# Reshaping a nanobody's interface with HutD

The starting design is a nanobody that sits mostly against loops of the HutD protein from Alphaproteobacteria.

Target sequence: MTSALYLPAAERVSRPWKNGGGLTADLAIEPAGAGLDDFDWRISIARVEAAGPFSAFPGVERVMAILSGEGLSLTVGAAPPVALTPASEPHRFPADRPTDCALLGGPVTDLNVMVRRGRAEAALTRIALEPGVAETFESGPAVLLWVEGEGALEVADLSLRPAPLDAVRCDGPARWRLRADGPVLAWLAAVS

Starting nanobody: QWQLVESGGGLVQAGGSLRLSCTASGFTVSTYDMGWYRQTAGNEREWVAAIFSSGKTTYADSVKGRFTISRDNAKNTVYLQMNSLKPEDTAVYYCAALISDDDEGLGGADYWGQGTPVTVSS

Residues are numbered sequentially along each chain, without an antibody numbering scheme. The binder's framework residues Tyr37, Trp47 and Trp112 cover target Val13, Pro16 and Leu23. Its CDR2 loop meets target Pro16 through Asn19, while CDR3 reaches target Leu36, Ser55, Phe57 and Arg62.

All structures and outcomes here come from comparing computer predictions, and none is measured. Each variant makes substitutions in the template, the best binder design so far, and is judged against it.

## 1. Positions 52 and 102

This variant changes phenylalanine 52 to methionine and aspartate 102 to serine. Phe52 rests on target Pro16, Trp17 and Lys18, while Asp102 contacts target Leu36 and Phe57 and hydrogen-bonds to Ser55.

It ranks far worse, with no reliable placement on HutD. Lost aromatic packing or altered hydrogen bonding could be responsible.

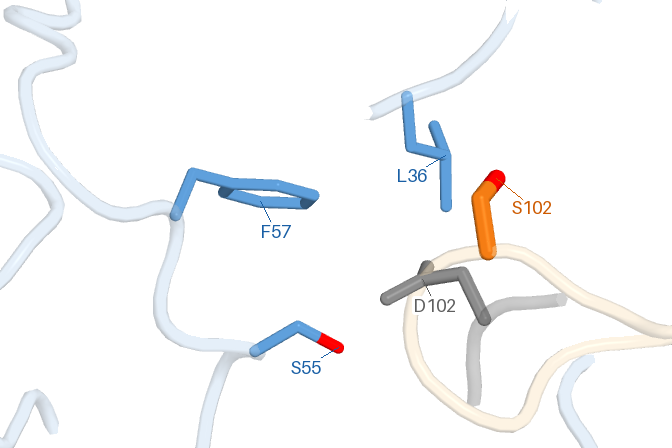
Aspartate 102 to serine, overlaid on the template's pose, with the old side chain gray, the new orange, and target Leu36, Ser55 and Phe57 blue. Only one of the repeated predictions is pictured each time, with dashes for its possible hydrogen bonds; the text goes by what most predictions agree on, which may be fewer bonds.

## 2. Positions 52 and 104

Phenylalanine 52 to tryptophan accompanies glutamate 104 to leucine. Glu104 lies against target Trp17 and Phe54, hydrogen-bonds to Ser55 and forms a salt bridge with Arg62.

The pair is predicted to impair binding severely, and the pose is uncertain. Leucine cannot form that bridge, although the larger tryptophan may also interfere.

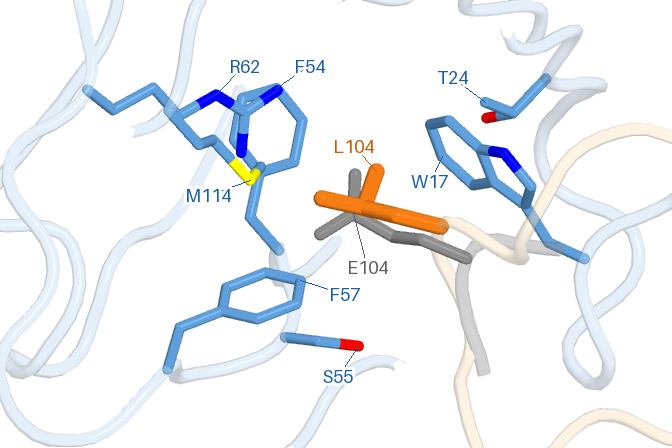
Glutamate 104 to leucine, near target Trp17, Phe54, Ser55 and Arg62.

## 3. Position 109

Alanine 109 to phenylalanine enlarges a CDR3 residue that lacks consistent contact with HutD.

By the model, this variant is much less likely to bind. No dependable pose emerges, so contacts cannot explain why.

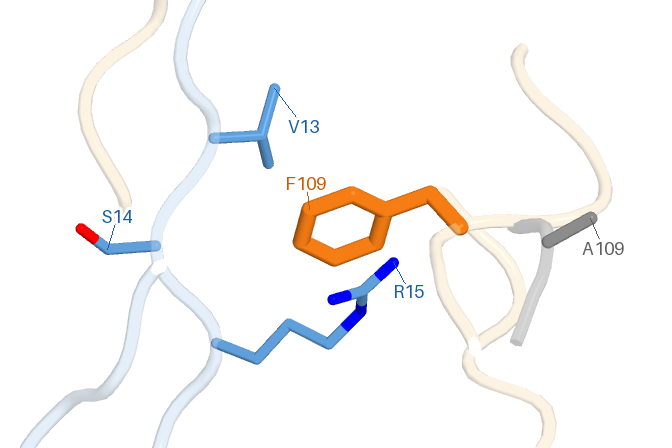
Alanine 109 to phenylalanine, overlaid on the template's pose beside target Val13, Ser14 and Arg15.

## 4. Position 107

Glycine 107 to valine adds a branched side chain where the binder grazes target Arg15, Asp26 and Arg42.

The modelled interaction gets much weaker, and the nanobody cannot be placed confidently. The loop may need glycine's small size or flexibility.

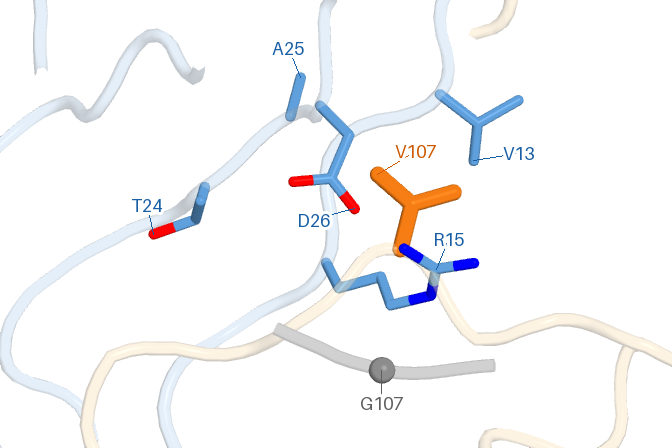
Glycine 107 to valine, overlaid on the template's pose near target Arg15, Thr24 and Asp26.

## 5. Positions 58 and 98

Threonine 58 to isoleucine comes with leucine 98 to tryptophan. Thr58 brushes target Pro16 and Gly20, and Leu98 leans on the same proline.

This variant is expected to be a much stronger binder and becomes the template. Ile58 now sits firmly against target Pro16 and Gly20, while Trp98 covers target Arg15 and Pro16. More nonpolar surface around the proline probably helps, though neither substitution can be credited separately.

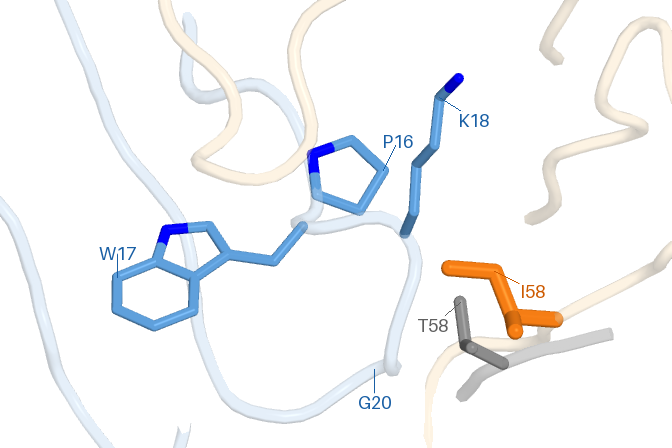
Threonine 58 to isoleucine, beside target Pro16 and Gly20.

## 6. Position 102

Aspartate 102 to tyrosine replaces a residue that touches target Leu36 and hydrogen-bonds to Ser55.

The variant ranks far worse. Tyr102 contacts target Leu36, Asp37 and Phe57 and hydrogen-bonds to Asp37. However, binder Glu104 loses its backbone bond to target Trp17, and binder Leu106 leaves target Thr24 and Phe57. The ring seems to gain contacts at its neighbours' expense.

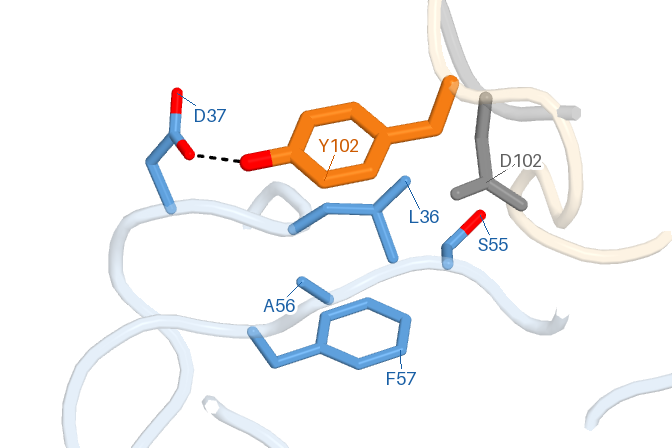
Aspartate 102 to tyrosine, near target Leu36, Asp37, Ser55 and Phe57.

## 7. Positions 104 and 106

Glutamate 104 to glycine and leucine 106 to glycine remove two side chains. Glu104 pairs with target Arg62, while Leu106 nestles among target Thr24, Leu36, Phe57 and Met114.

Together they are predicted to impair binding. Both glycines only skim HutD, and new backbone hydrogen bonds from binder residues 102 and 103 apparently cannot replace the salt bridge and packing.

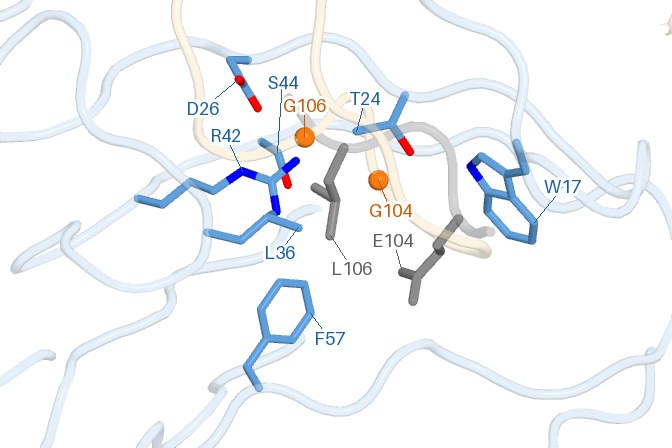
Glutamate 104 and leucine 106 to glycine, near target Trp17, Thr24, Leu36 and Phe57.

## 8. Position 109

Alanine 109 to phenylalanine returns, now alongside Ile58 and Trp98. The alanine still has no stable contact with HutD.

This time the variant ranks better and becomes the template. Phe109 lies against target Val13 and Arg15, although binder Asp102 loses its hydrogen bond to target Ser55. The contrast with variant 3 shows that context matters: perhaps Trp98, which also touches target Arg15, helps seat the ring.

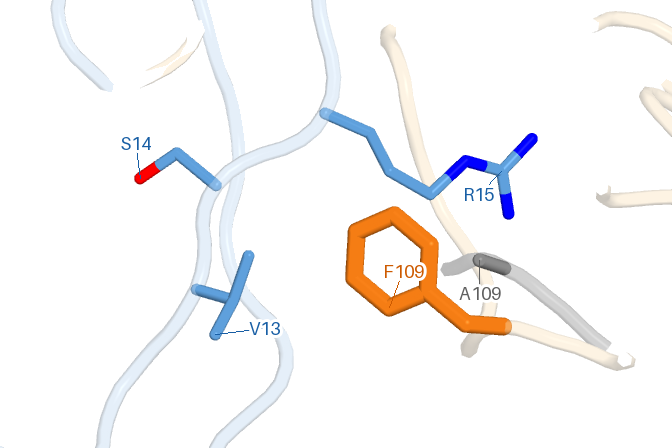
Alanine 109 to phenylalanine, beside target Val13, Ser14 and Arg15.

## 9. Position 103

Aspartate 103 to glycine trims a residue that rests on target Lys18 and makes backbone hydrogen bonds to Lys18 and Ser55.

Predicted binding is essentially unchanged, so the template stays. Gly103 keeps the backbone bond to target Lys18, suggesting that the acidic side chain adds little overall.

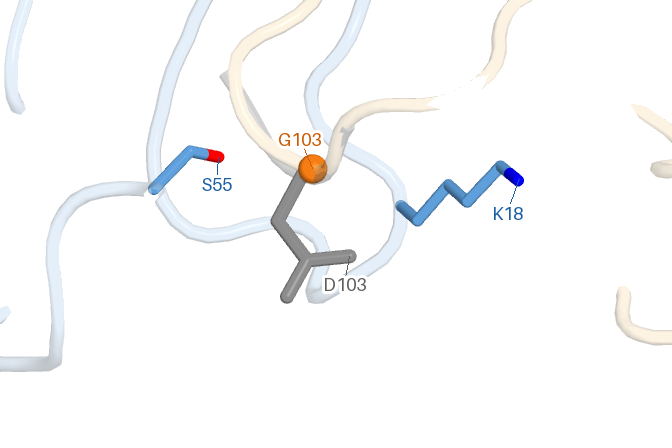
Aspartate 103 to glycine, near target Lys18 and Ser55.

## 10. Position 109

Phenylalanine 109 to tyrosine adds a hydroxyl to the ring covering target Val13 and Arg15.

The modelled interaction gets weaker. Tyr109 merely brushes target Arg15, and binder Glu104 loses its hydrogen bond to the backbone of target Ser55. The polar hydroxyl may suit this partly nonpolar patch poorly.

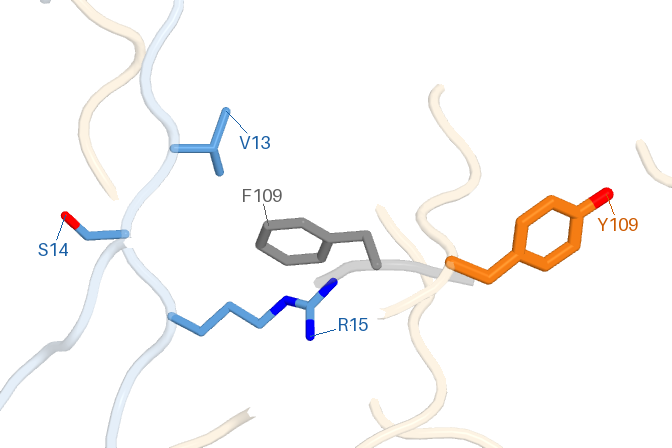
Phenylalanine 109 to tyrosine, beside target Val13 and Arg15.

## 11. Position 105

Glycine 105 to tyrosine places a ring where the binder lightly touches target Arg15, Pro16, Trp17 and Thr24.

A much weaker binder is expected. Tyr105 meets target Thr24, but binder Asp101, Asp102 and Gly107 lose contacts with target Leu36, Phe57 and Arg15, respectively. The bulk probably distorts the loop.

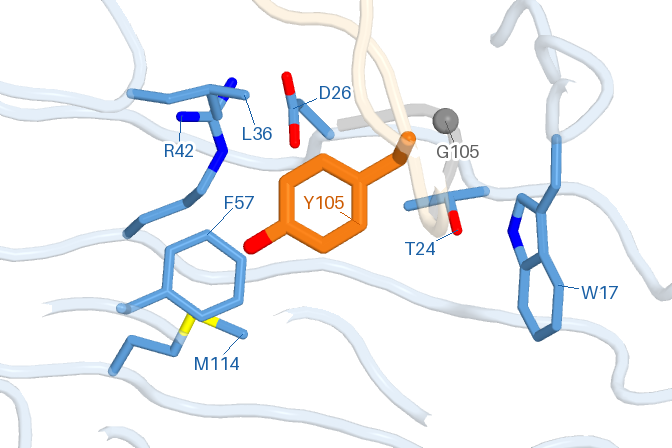
Glycine 105 to tyrosine, near target Trp17, Thr24, Leu36 and Phe57.

## 12. Position 104

Glutamate 104 to glycine now comes alone, removing the side chain that reaches target Trp17, Phe54, Ser55 and Arg62.

It is predicted to impair binding greatly. The salt bridge disappears, the pose shifts, and binder Ser100 and Asp101 take up contacts with target Lys18. Glu104 thus appears to anchor CDR3. Variant 7 suffers less, but differs in both its template and position 106.

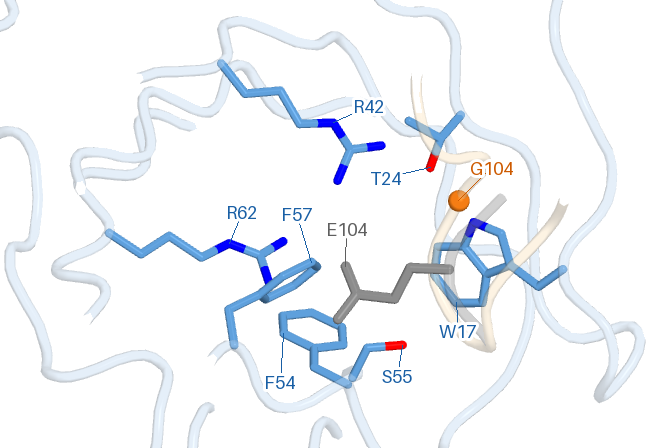
Glutamate 104 to glycine, near target Trp17, Phe54, Ser55 and Arg62.

## 13. Positions 104 and 105

Glutamate 104 to aspartate shortens the partner of target Arg62, while glycine 105 to leucine enlarges a residue skimming target Arg15 and Pro16.

The result ranks far worse. Asp104 keeps the salt bridge and hydrogen-bonds to target Ser55, but no longer lies against Trp17 or Phe54. Leu105 presses on target Arg15 and Pro16. Charge alone seems insufficient here, though either shorter reach or added bulk could be responsible.

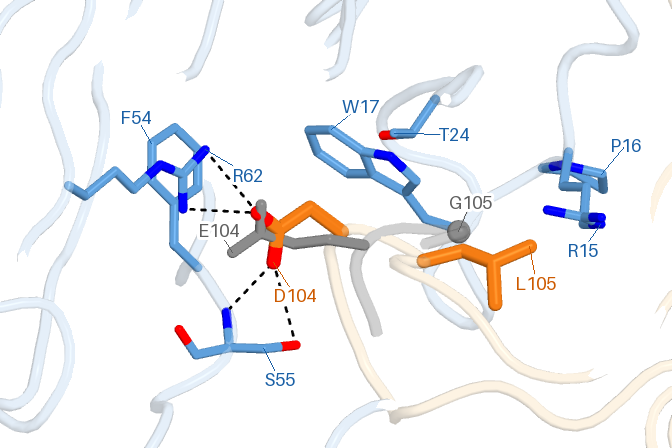
Glutamate 104 to aspartate and glycine 105 to leucine, near target Arg15, Pro16, Ser55 and Arg62.

## 14. Position 103

Aspartate 103 to asparagine puts a neutral amide on the residue contacting target Lys18 and Ser55.

The substitution is predicted to improve binding and joins the template. Asn103 settles against target Pro53, Phe54 and Ser55. Binder Asp33 gains a salt bridge with target Lys18, and binder Asp101 trades target Leu36 for Ser55, while binder Asp102 loses packing. Since glycine also removes the charge without benefit, the amide and this rearrangement probably account for the gain.

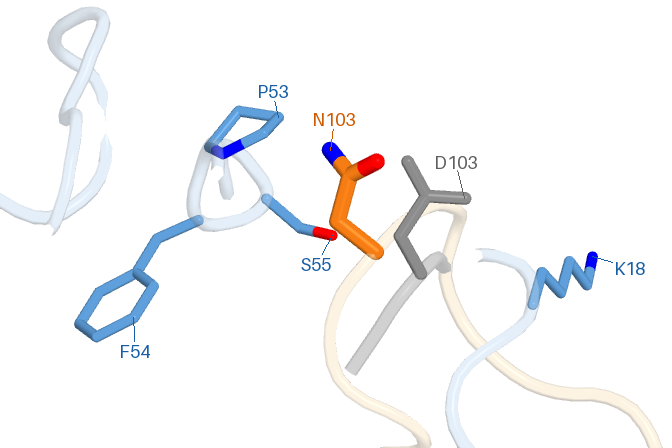
Aspartate 103 to asparagine, near target Lys18, Pro53, Phe54 and Ser55.

## 15. Positions 98 and 104

Tryptophan 98 to leucine is combined with glutamate 104 to serine. Trp98 covers target Arg15 and Pro16, and Glu104 still pairs with target Arg62.

The model makes binding far less likely and offers no trustworthy pose. Losing the ring, the salt bridge or both could explain this.

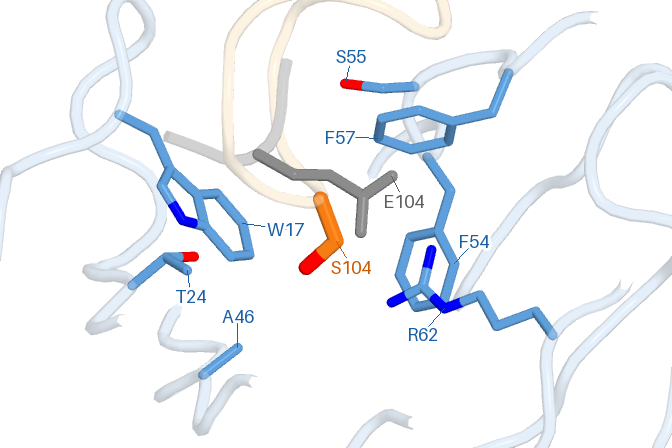
Glutamate 104 to serine, near target Trp17, Phe54 and Arg62.

## 16. Position 107

Glycine 107 to glutamate introduces an acid where the binder's backbone hydrogen-bonds to target Arg15 and Arg42.

Despite those nearby positive charges, the variant ranks far worse. Glu107 contacts target Leu36 instead, and the backbone bonds vanish. As with valine, a side chain seems to prevent the loop's close approach.

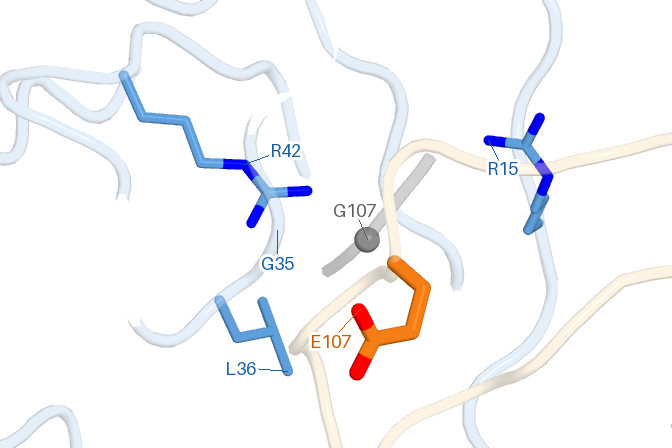
Glycine 107 to glutamate, near target Arg15, Leu36 and Arg42.

## 17. Positions 101 and 105

Aspartate 101 to serine accompanies glycine 105 to phenylalanine. Asp101 hydrogen-bonds to target Ser55 and touches Phe57, while the backbone of Gly105 bonds to target Arg15.

The modelled interaction weakens sharply. Ser101 makes a backbone bond to target Lys18, and Phe105 contacts target Leu36, Arg42 and Phe57, but binder Asn103 leaves target Pro53 and Phe54. Crowding at 105 would echo variant 11, though the serine may contribute.

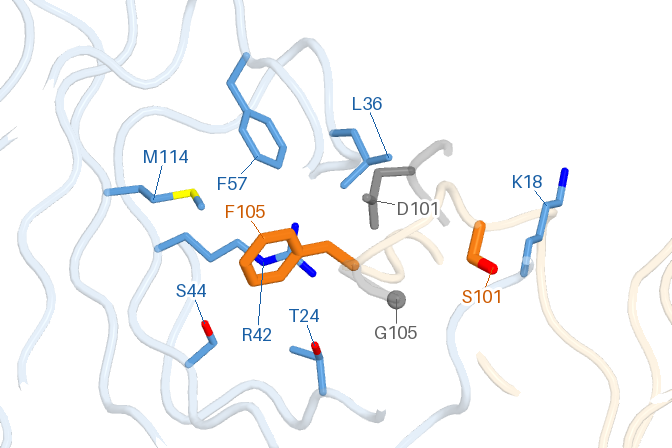
Glycine 105 to phenylalanine and aspartate 101 to serine, near target Lys18, Leu36, Arg42 and Phe57.

## What HutD wants from a binder

The best design overall is variant 14: QWQLVESGGGLVQAGGSLRLSCTASGFTVSTYDMGWYRQTAGNEREWVAAIFSSGKTIYADSVKGRFTISRDNAKNTVYLQMNSLKPEDTAVYYCAAWISDDNEGLGGFDYWGQGTPVTVSS

It carries Ile58, Trp98, Asn103 and Phe109, ranks far better than the start, and has a confidently predicted interface.

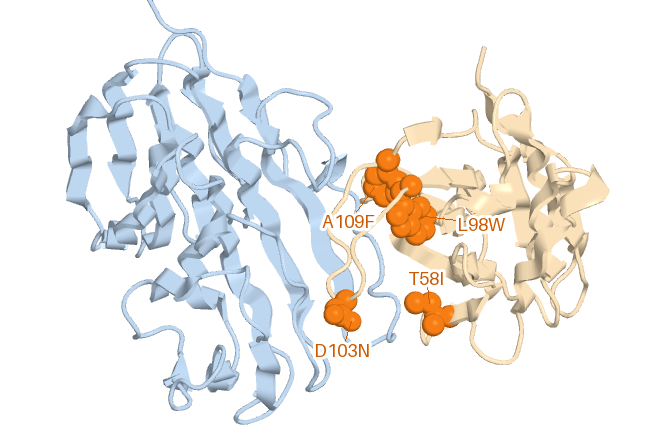
The final complex, with HutD pale blue, the nanobody pale orange and side chains that differ from the start as orange spheres.

The predictions favor a binder anchored by glutamate 104, whose length and charge let it lie against target Trp17 and Phe54 while reaching Arg62. Beside it, they prefer asparagine at 103. Leucine 106 supplies nonpolar contact with target Phe57 and Met114, although it is never varied alone.

Over target Val13, Arg15 and Pro16, they favor broad hydrophobic cover: isoleucine 58 with tryptophan 98 and, once that pair is present, phenylalanine rather than tyrosine at 109.

They disfavor replacing Glu104, putting tyrosine at 102, or adding bulk at glycines 105 and 107, where the binder's backbone itself bonds to the target's arginines.